Designing a nanobody against a Chitinophaga lipocalin-like domain-containing protein

The target is a lipocalin-like domain-containing protein from Chitinophaga: MKQLVVRTFVTCILLAVTKFSYGFNSADTAFKRLITKEWKLSSYEEKGKKFPPAPQHKEDKMIFYQNNEVKSTDGGKVEYGIWKYDADKKTLTVIDNDSLEETVLKVVKLDEAGCILEYQDPQGGILKMYMLPGKVSSLENK

The starting nanobody, numbered sequentially like the target, is: QVQLVESGGGLVQAEGSLRLSCLVSGDFFSLGTVGWYRQAPGKQREFVARINSAGNIYYADSVRGRFTISKDNSKKTLYLQMGSLQPEDTAVYYCRLKLLFSYWGQGTQVTVSS

Folding the sequences together gives this model.
Amino acid sequence: MKQLVVRTFVTCILLAVTKFSYGFNSADTAFKRLITKEWKLSSYEEKGKKFPPAPQHKEDKMIFYQNNEVKSTDGGKVEYGIWKYDADKKTLTVIDNDSLEETVLKVVKLDEAGCILEYQDPQGGILKMYMLPGKVSSLENK
Amino acid sequence: QVQLVESGGGLVQAEGSLRLSCLVSGDFFSLGTVGWYRQAPGKQREFVARINSAGNIYYADSVRGRFTISKDNSKKTLYLQMGSLQPEDTAVYYCRLKLLFSYWGQGTQVTVSS
Repeated sequence: MKQLVVRTFVTCILLAVTKFSYGFNSADTAFKRLITKEWKLSSYEEKGKKFPPAPQHKEDKMIFYQNNEVKSTDGGKVEYGIWKYDADKKTLTVIDNDSLEETVLKVVKLDEAGCILEYQDPQGGILKMYMLPGKVSSLENK
Repeated sequence: QVQLVESGGGLVQAEGSLRLSCLVSGDFFSLGTVGWYRQAPGKQREFVARINSAGNIYYADSVRGRFTISKDNSKKTLYLQMGSLQPEDTAVYYCRLKLLFSYWGQGTQVTVSS
């Protein structure tokens, strides 16, 4: 009777621990799963008005990798960097490998259908960048 | 739409000086990193100088001490003061605004004669 109660209690604890572990998956892990794909630049928004990227930037994209690397195509030029996410501030930081410049962006929206990033200017200017998914999942096999 | 227009290029003698200007349209000027790049004939475009939105300044080694980058947020204008110019500084100079992606100007020619 004592061993049967101990076995039942251990089983309940293991199930509860597993359930709590799933319920406490970090916002960093959820963000990482969603952001790690190809994102194509779709439009900008300034002062509530949207406009398309300039013609030389219609093919601009970024590819975020699970190893925290990022590759960007910027007017036909390929650039490499790293990314990090701060879940408390909801900020994405992109660091260029060559220049070491940091770009800090507020994550306004990220889901399977789209990504909206906001550039924060201390002097009050706000730019939103709208990106749409390109390729999905195959990026992790490379 | 964001547009960048460079000016101030021209022909100058070695050891001379030039000031380049880049006017950036829209409100995006203060939001990103602004900088100067140059391309000599037959060469790849190379970094010259930049200022990020926090005001940190960076120079290529080849121009450090001779060139001074500055900006005026109220005028949405980026400047490059070029001193002690050498024939090797001959290039088309481009203005760049970098947010997540870049915007480029059409360039201004700088020619340094010996």

All structures and effects on binding described here are computed estimates, and none has been tested by experiment.

What happens when the binder's CDR1 takes the substitution T33->N? The modelled interface improves, and this design becomes the reference for comparison. Threonine only grazed the target's E101, whereas asparagine rests against it and hydrogen-bonds to T103 and the backbone of E102. Its longer reach probably suits this polar strand, although the binder also repositions and its D27 loses a salt bridge to the target's K47.

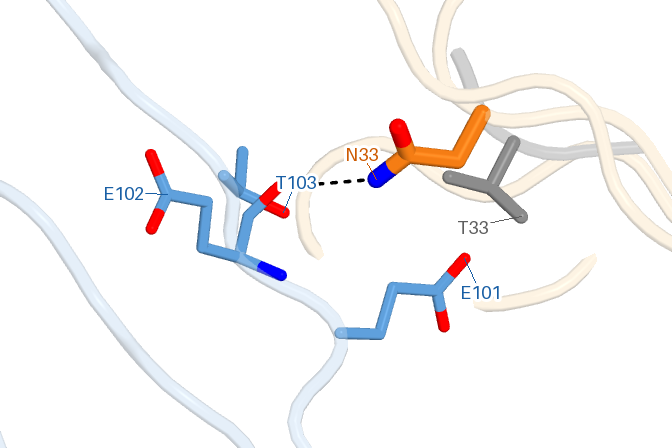
T33->N, with the old side chain in gray, the new one in orange, and the target's E101, E102 and T103 in blue. Here and below, any dashes link polar atoms that lie close in one sampled model; the text follows the consensus of the predictions, so the two can differ.

How do two larger aromatics fare, D27->Y in CDR1 and Y103->W in CDR3? They come out behind in the prediction and are dropped. Position 27 trades contact with the target's F51 for a faint brush with E46 and K47. Tryptophan lies against the target's Y44 but lacks tyrosine's hydrogen bond to it and its contacts with A54 and H57. Either substitution could be responsible.

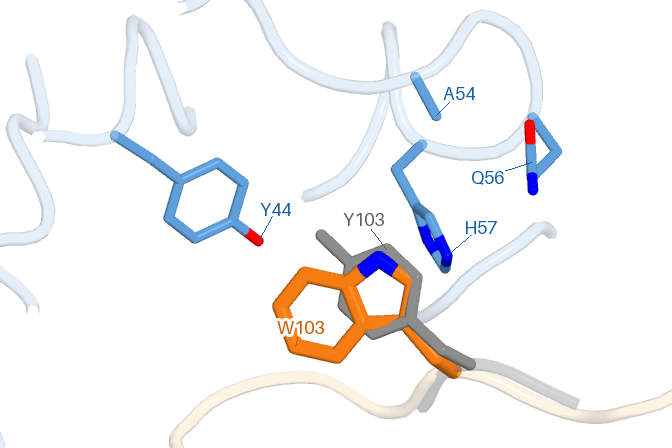
Y103->W beside the target's Y44, A54, Q56 and H57.

What about S30->Y with L31->I, both in CDR1? Predicted binding is weaker, so the reference stands. Tyrosine keeps serine's contacts with the target's Y119 and D121 but loses its hydrogen bonds to E46. Isoleucine makes no consistent contact, whereas leucine's backbone bonded to D121. Those missing polar links may be the cost.

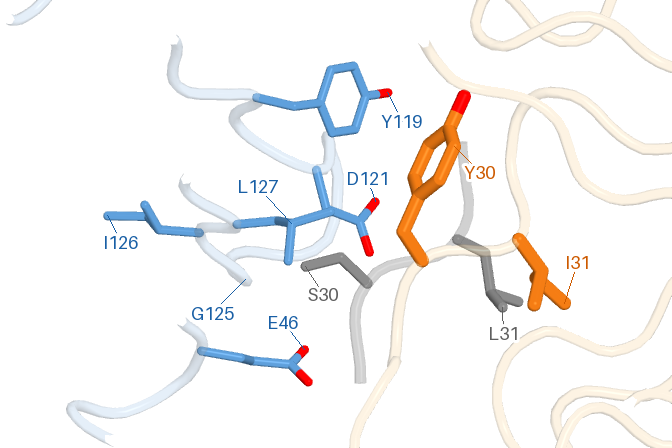
S30->Y and L31->I near the target's E46, Y119 and D121.

Suppose leucine goes in twice, as F29->L in CDR1 and K98->L in CDR3? The design is far inferior by the score and is set aside. Position 29 loses its hold on the target's E46 and K47. Lysine had formed salt bridges with the target's D74 and E79, while leucine merely leans on D96. A hydrocarbon seems a poor partner for this acidic patch, though both substitutions and a change in binding position are involved.

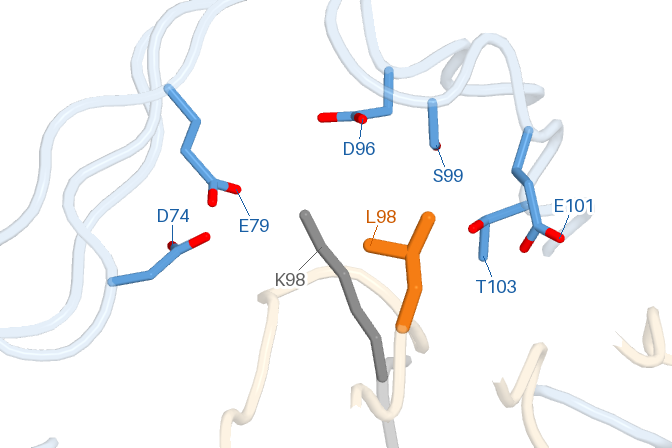
K98->L among the target's D74, E79 and D96.

What does S53->Y do in CDR2? It is predicted to be harmful and is not kept. Tyrosine retains contact with the target's Y119 and adds V104. Elsewhere, however, the binder's N33, L99 and L100 lose contacts with the target's E101, T103 and L105, respectively. The ring may be accommodated at their expense.

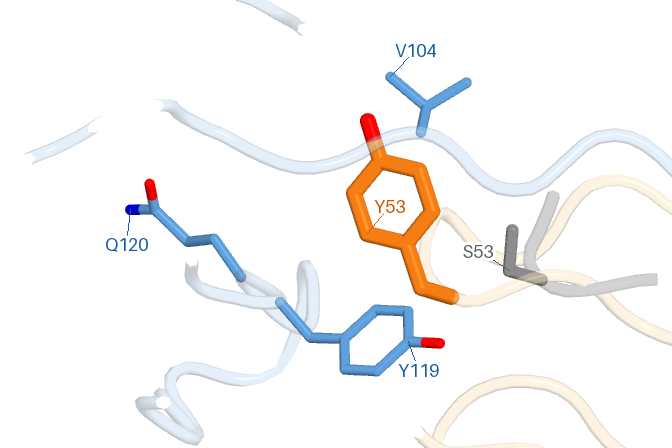
S53->Y with the target's V104, Y119 and Q120.

And L31->W in CDR1 together with L99->F in CDR3? The modelled interface deteriorates sharply, and both are discarded. Tryptophan spreads across the target's E46, Y119, D121 and L127, and phenylalanine adds M129 while giving up a backbone hydrogen bond to T103. The binder moves, and its F29 and S30 lose backbone bonds to E46. Two large rings sharing Y119 and L127 may crowd this surface.

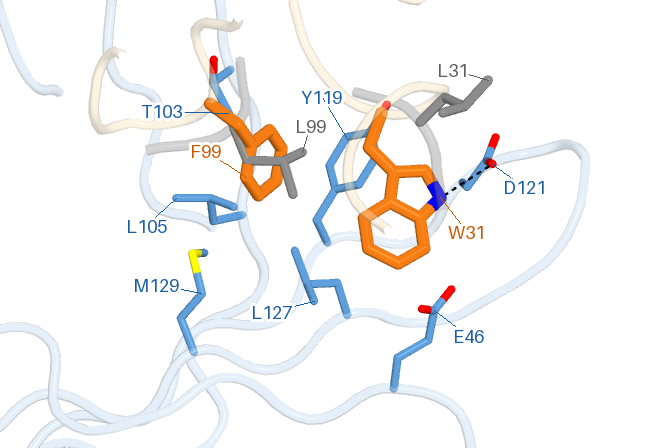
L31->W and L99->F around the target's E46, Y119, D121, L127 and M129.

What follows from putting an acid in CDR3 with Y103->E? The design comes out ahead in the prediction and becomes the reference. Tyrosine had hydrogen-bonded to the target's Y44 and touched A54 and H57. Glutamate instead forms a hydrogen bond with H57. A carboxylate is a good acceptor for histidine, which plausibly matters more here than the ring's broader contact.

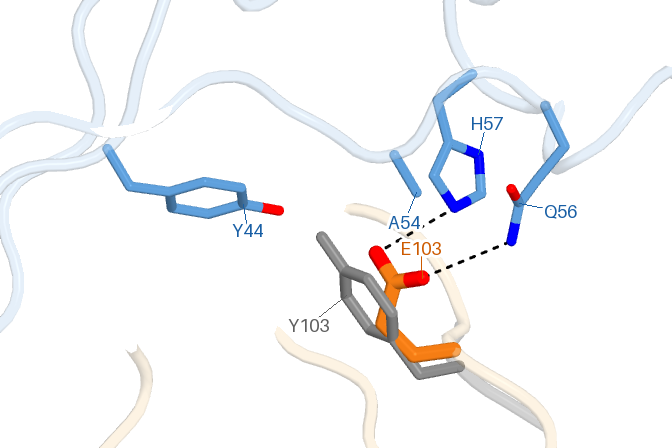
Y103->E near the target's Y44, A54, Q56 and H57.

How does S30->L in CDR1 fare alongside K98->Y in CDR3? The pair is inferior by the score and is left behind. Leucine extends serine's contact with the target's D121 to Y119 and G125. Tyrosine lies against the target's E101, forfeiting lysine's salt bridges, which in this reference reach E79 and D96. Losing the charge is a likely explanation, but the pair cannot establish it.

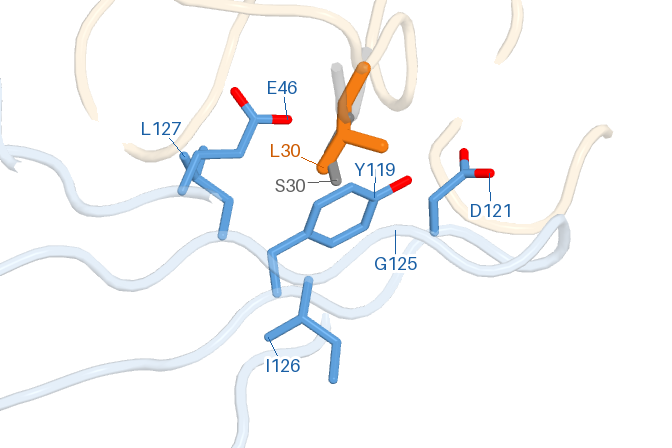
S30->L near the target's Y119, D121 and G125.

What if CDR3 sheds a small side chain through S102->G? Predicted binding weakens, and serine stays. The backbone still hydrogen-bonds to the target's H57 and D74, but the hydroxyl's bond to D74 disappears. That bond probably matters, and glycine may also leave the loop more flexible.

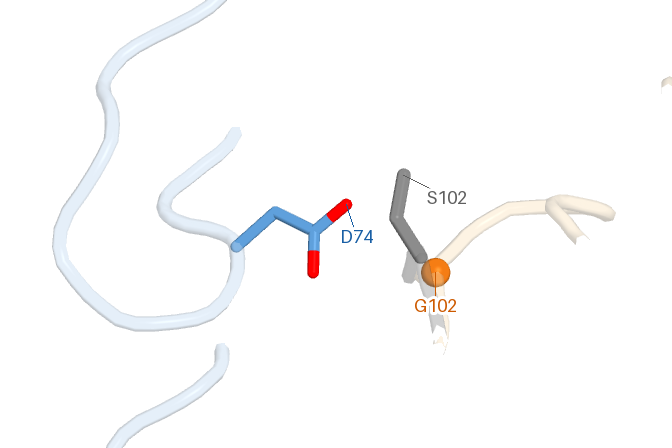
S102->G beside the target's D74.

What comes of L100->F, also in CDR3? It falls far behind in the prediction and is not adopted. Leucine sat against the target's M62, L105 and M129, and phenylalanine adds L117 and M131. Meanwhile the binder's N33, S53 and K98 each lose an interaction. The ring matches this hydrophobic pocket in chemistry, but its size or shape may disturb the surrounding fit.

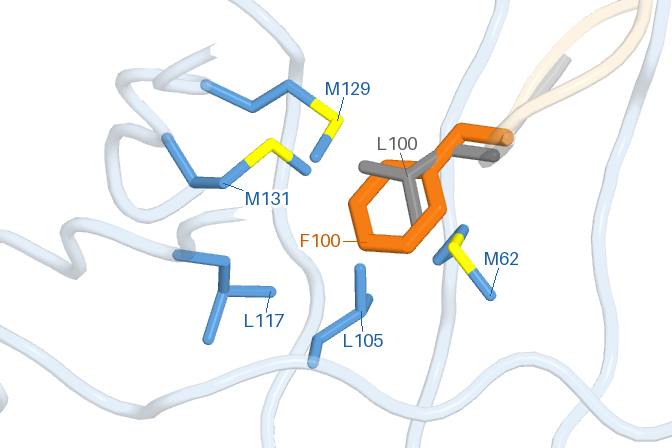
L100->F among the target's M62, L105, L117, M129 and M131.

Where do the CDR3 substitutions K98->H and F101->Y lead? Predicted binding is much weaker, and the reference is unchanged. Histidine, usually uncharged, replaces salt bridges to the target's E79 and D96 with a hydrogen bond to E101. Tyrosine keeps phenylalanine's contacts with the target's L41, H57 and D60 but loses M62 and D74, and the binder settles differently.

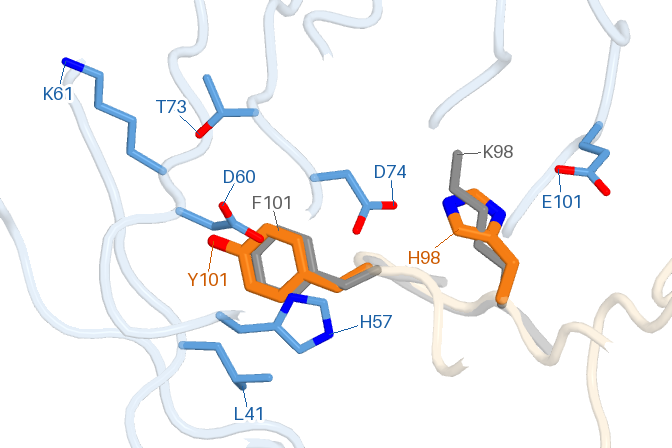
K98->H and F101->Y with the target's L41, H57, D60, D74 and E101.

What if F101->Y is paired instead with F28->Y in CDR1? The prediction is essentially level, and neither is carried forward. Position 28 still touches the target's F51, while position 101 loses only M62. Neither added hydroxyl finds a hydrogen bond. Since F101->Y appears tolerable here, K98->H is the likelier cause of the previous trial's decline.

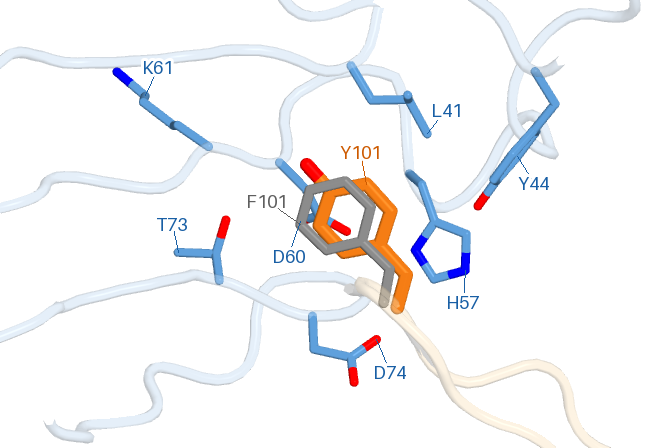
F101->Y near the target's L41, H57, D60 and D74.

What is the effect of R50->G in CDR2? The design is superior by the score and takes over as the reference. Arginine had a salt bridge to the target's E101 and a hydrogen bond to the backbone of S99, whereas glycine scarcely reaches E101. Those local losses do not explain the gain. Removing the long side chain may permit a better seating, since the binder shifts, bringing its framework F47 against the target's S99 and its L31 against G125.

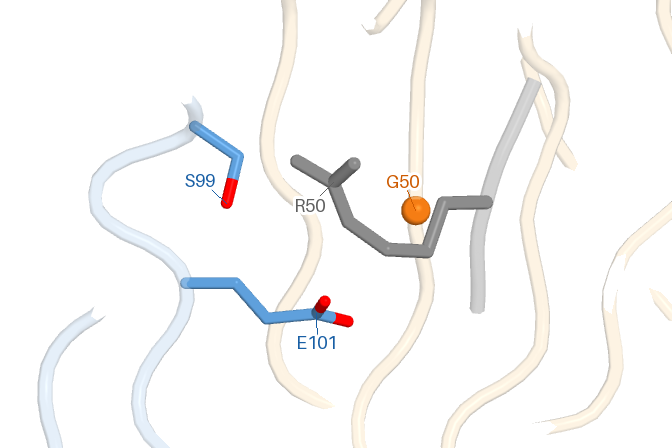
R50->G beside the target's S99 and E101.

How about L31->V in CDR1 with A54->E in CDR2? The modelled interface improves, making this the reference. Valine touches the target's Y119 and D121, relinquishing leucine's contacts with G125, I126 and L127. Glutamate reaches the target's V104, where alanine had no lasting contact, although it also approaches the like-charged E102. The binder's F28 gains I126, and its N33 regains a bond to the backbone of E102. A better overall fit is plausible, but neither substitution can be credited alone.

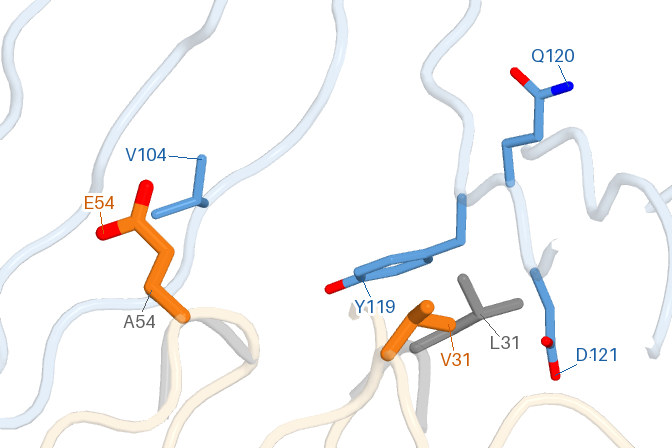
L31->V and A54->E near the target's V104, Y119 and D121, with the old binder laid onto the new pose.

What do N33->S in CDR1 and L99->I in CDR3 bring? They are predicted to be very harmful, and both are dropped. Serine loses asparagine's hydrogen bonds to the target's E102 backbone and T103, leaving only a glancing contact with E101. Isoleucine keeps the target's L127 and adds M129, but loses both the contact and the backbone bond with Y119. Serine, like the original threonine, may be too short, though isoleucine could share the blame.

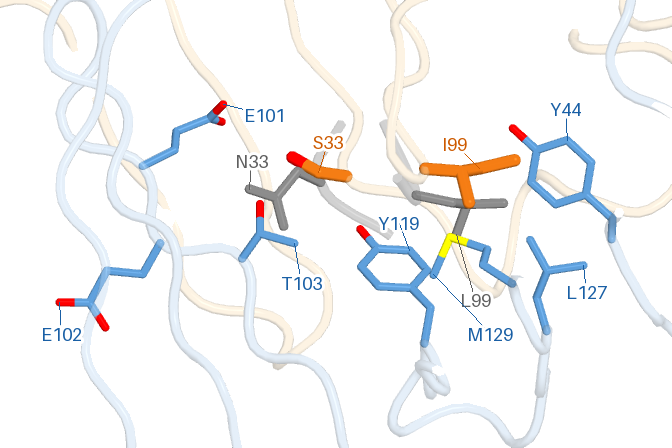
N33->S and L99->I with the target's E101, E102, T103, Y119, L127 and M129.

What changes when D27->N removes a charge from CDR1? The substitution is predicted to be harmless, with no clear benefit, so aspartate remains. Aspartate touched the target's G124 and sat near the negative E46, while asparagine hydrogen-bonds to E46. The exchange looks chemically favorable, and the contacts leave the flat result unexplained.

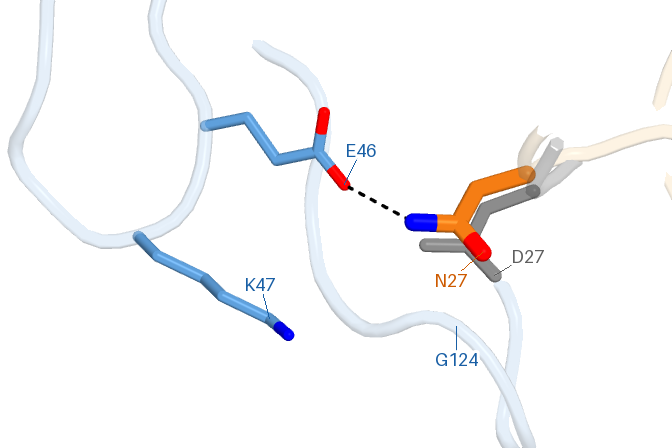
D27->N near the target's E46, K47 and G124.

What happens if CDR3 returns to tyrosine with E103->Y? The modelled interface deteriorates greatly, so glutamate is retained. It had hydrogen bonds to the target's Q56 and H57, whereas tyrosine only skims Y44 and L127. The binder's N52 and Y58 also lose bonds to the target's E102 backbone. This reversal supports the inference that glutamate helps hold the loop against the helix bearing Q56 and H57.

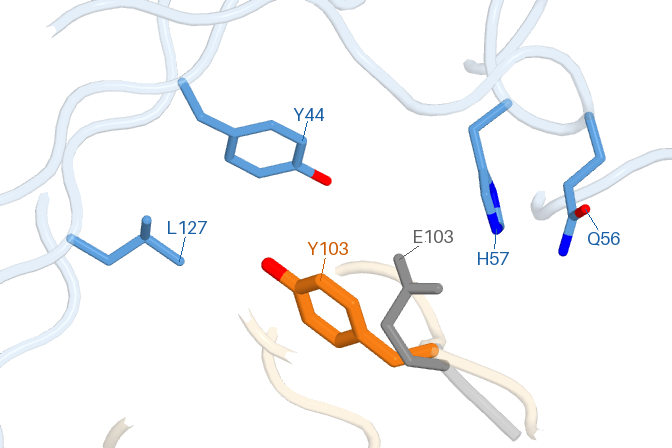
E103->Y with the target's Y44, Q56, H57 and L127.

And what of E54->A in CDR2 combined with F101->W in CDR3? The pair is far inferior by the score and is not kept. Alanine gives up the target's V104. Tryptophan keeps all of phenylalanine's contacts, adds the target's M131, and hydrogen-bonds to D60 and the backbone of T73, while the binder's F28, N52 and Y58 each lose an interaction. Extra bulk may unsettle the fit, but its effect cannot be separated from that of removing glutamate.

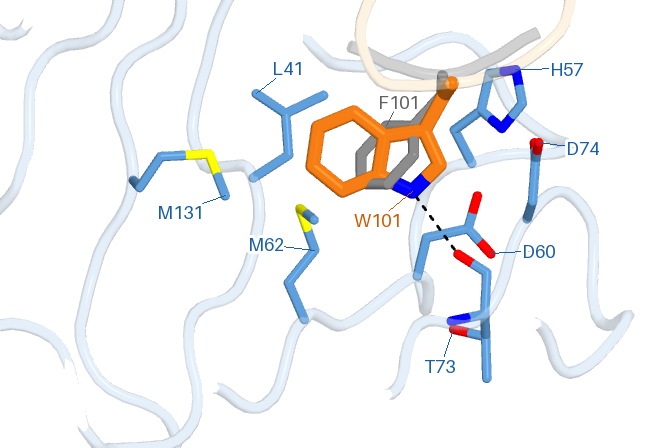
F101->W among the target's L41, H57, D60, M62, T73, D74 and M131.

The best design overall therefore carries L31->V, T33->N, R50->G, A54->E and Y103->E. It comes out far ahead of the start in the prediction, and its interface is modelled with confidence.

Its sequence is: QVQLVESGGGLVQAEGSLRLSCLVSGDFFSVGNVGWYRQAPGKQREFVAGINSEGNIYYADSVRGRFTISKDNSKKTLYLQMGSLQPEDTAVYYCRLKLLFSEWGQGTQVTVSS

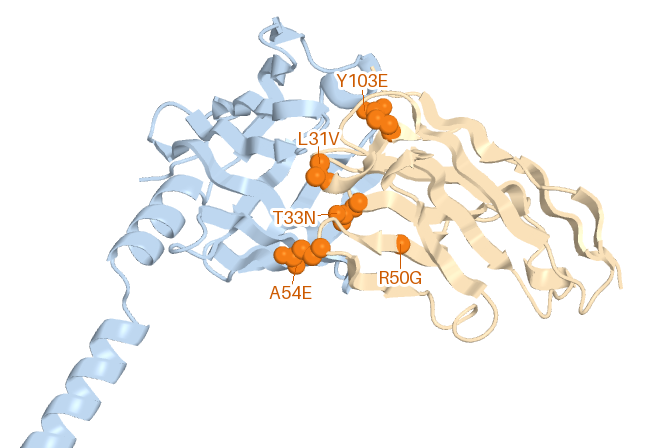
The final complex, with the target in pale blue, the binder in pale orange, and side chains that differ from the start as orange spheres.

The predictions favor a CDR3 with a hydrophobic center and polar flanks. The binder's L99 lies against the target's Y119 and L127, its L100 against L41, M62, M129 and M131, and its F101 against L41, H57, D60, M62 and D74. On one side, they favor a positive charge at binder position 98 for the target's D74 and E79, although every replacement came with another substitution. On the other, they favor serine at 102 for the target's D74 and glutamate at 103 for Q56 and H57.

Beyond CDR3, they favor asparagine at binder position 33 to bond with the target's E102 backbone and T103, glycine over arginine at 50, and V31 together with E54. The binder's F28 covers the target's E46, D121 and G124 through L127, while position 27 accepts aspartate or asparagine. They argue against tyrosine at binder positions 53 and 103, phenylalanine at 100 and glycine at 102. Larger rings repeatedly add local contacts in designs with weaker predicted binding, so added bulk is best avoided wherever it costs the surrounding hydrogen bonds and salt bridges.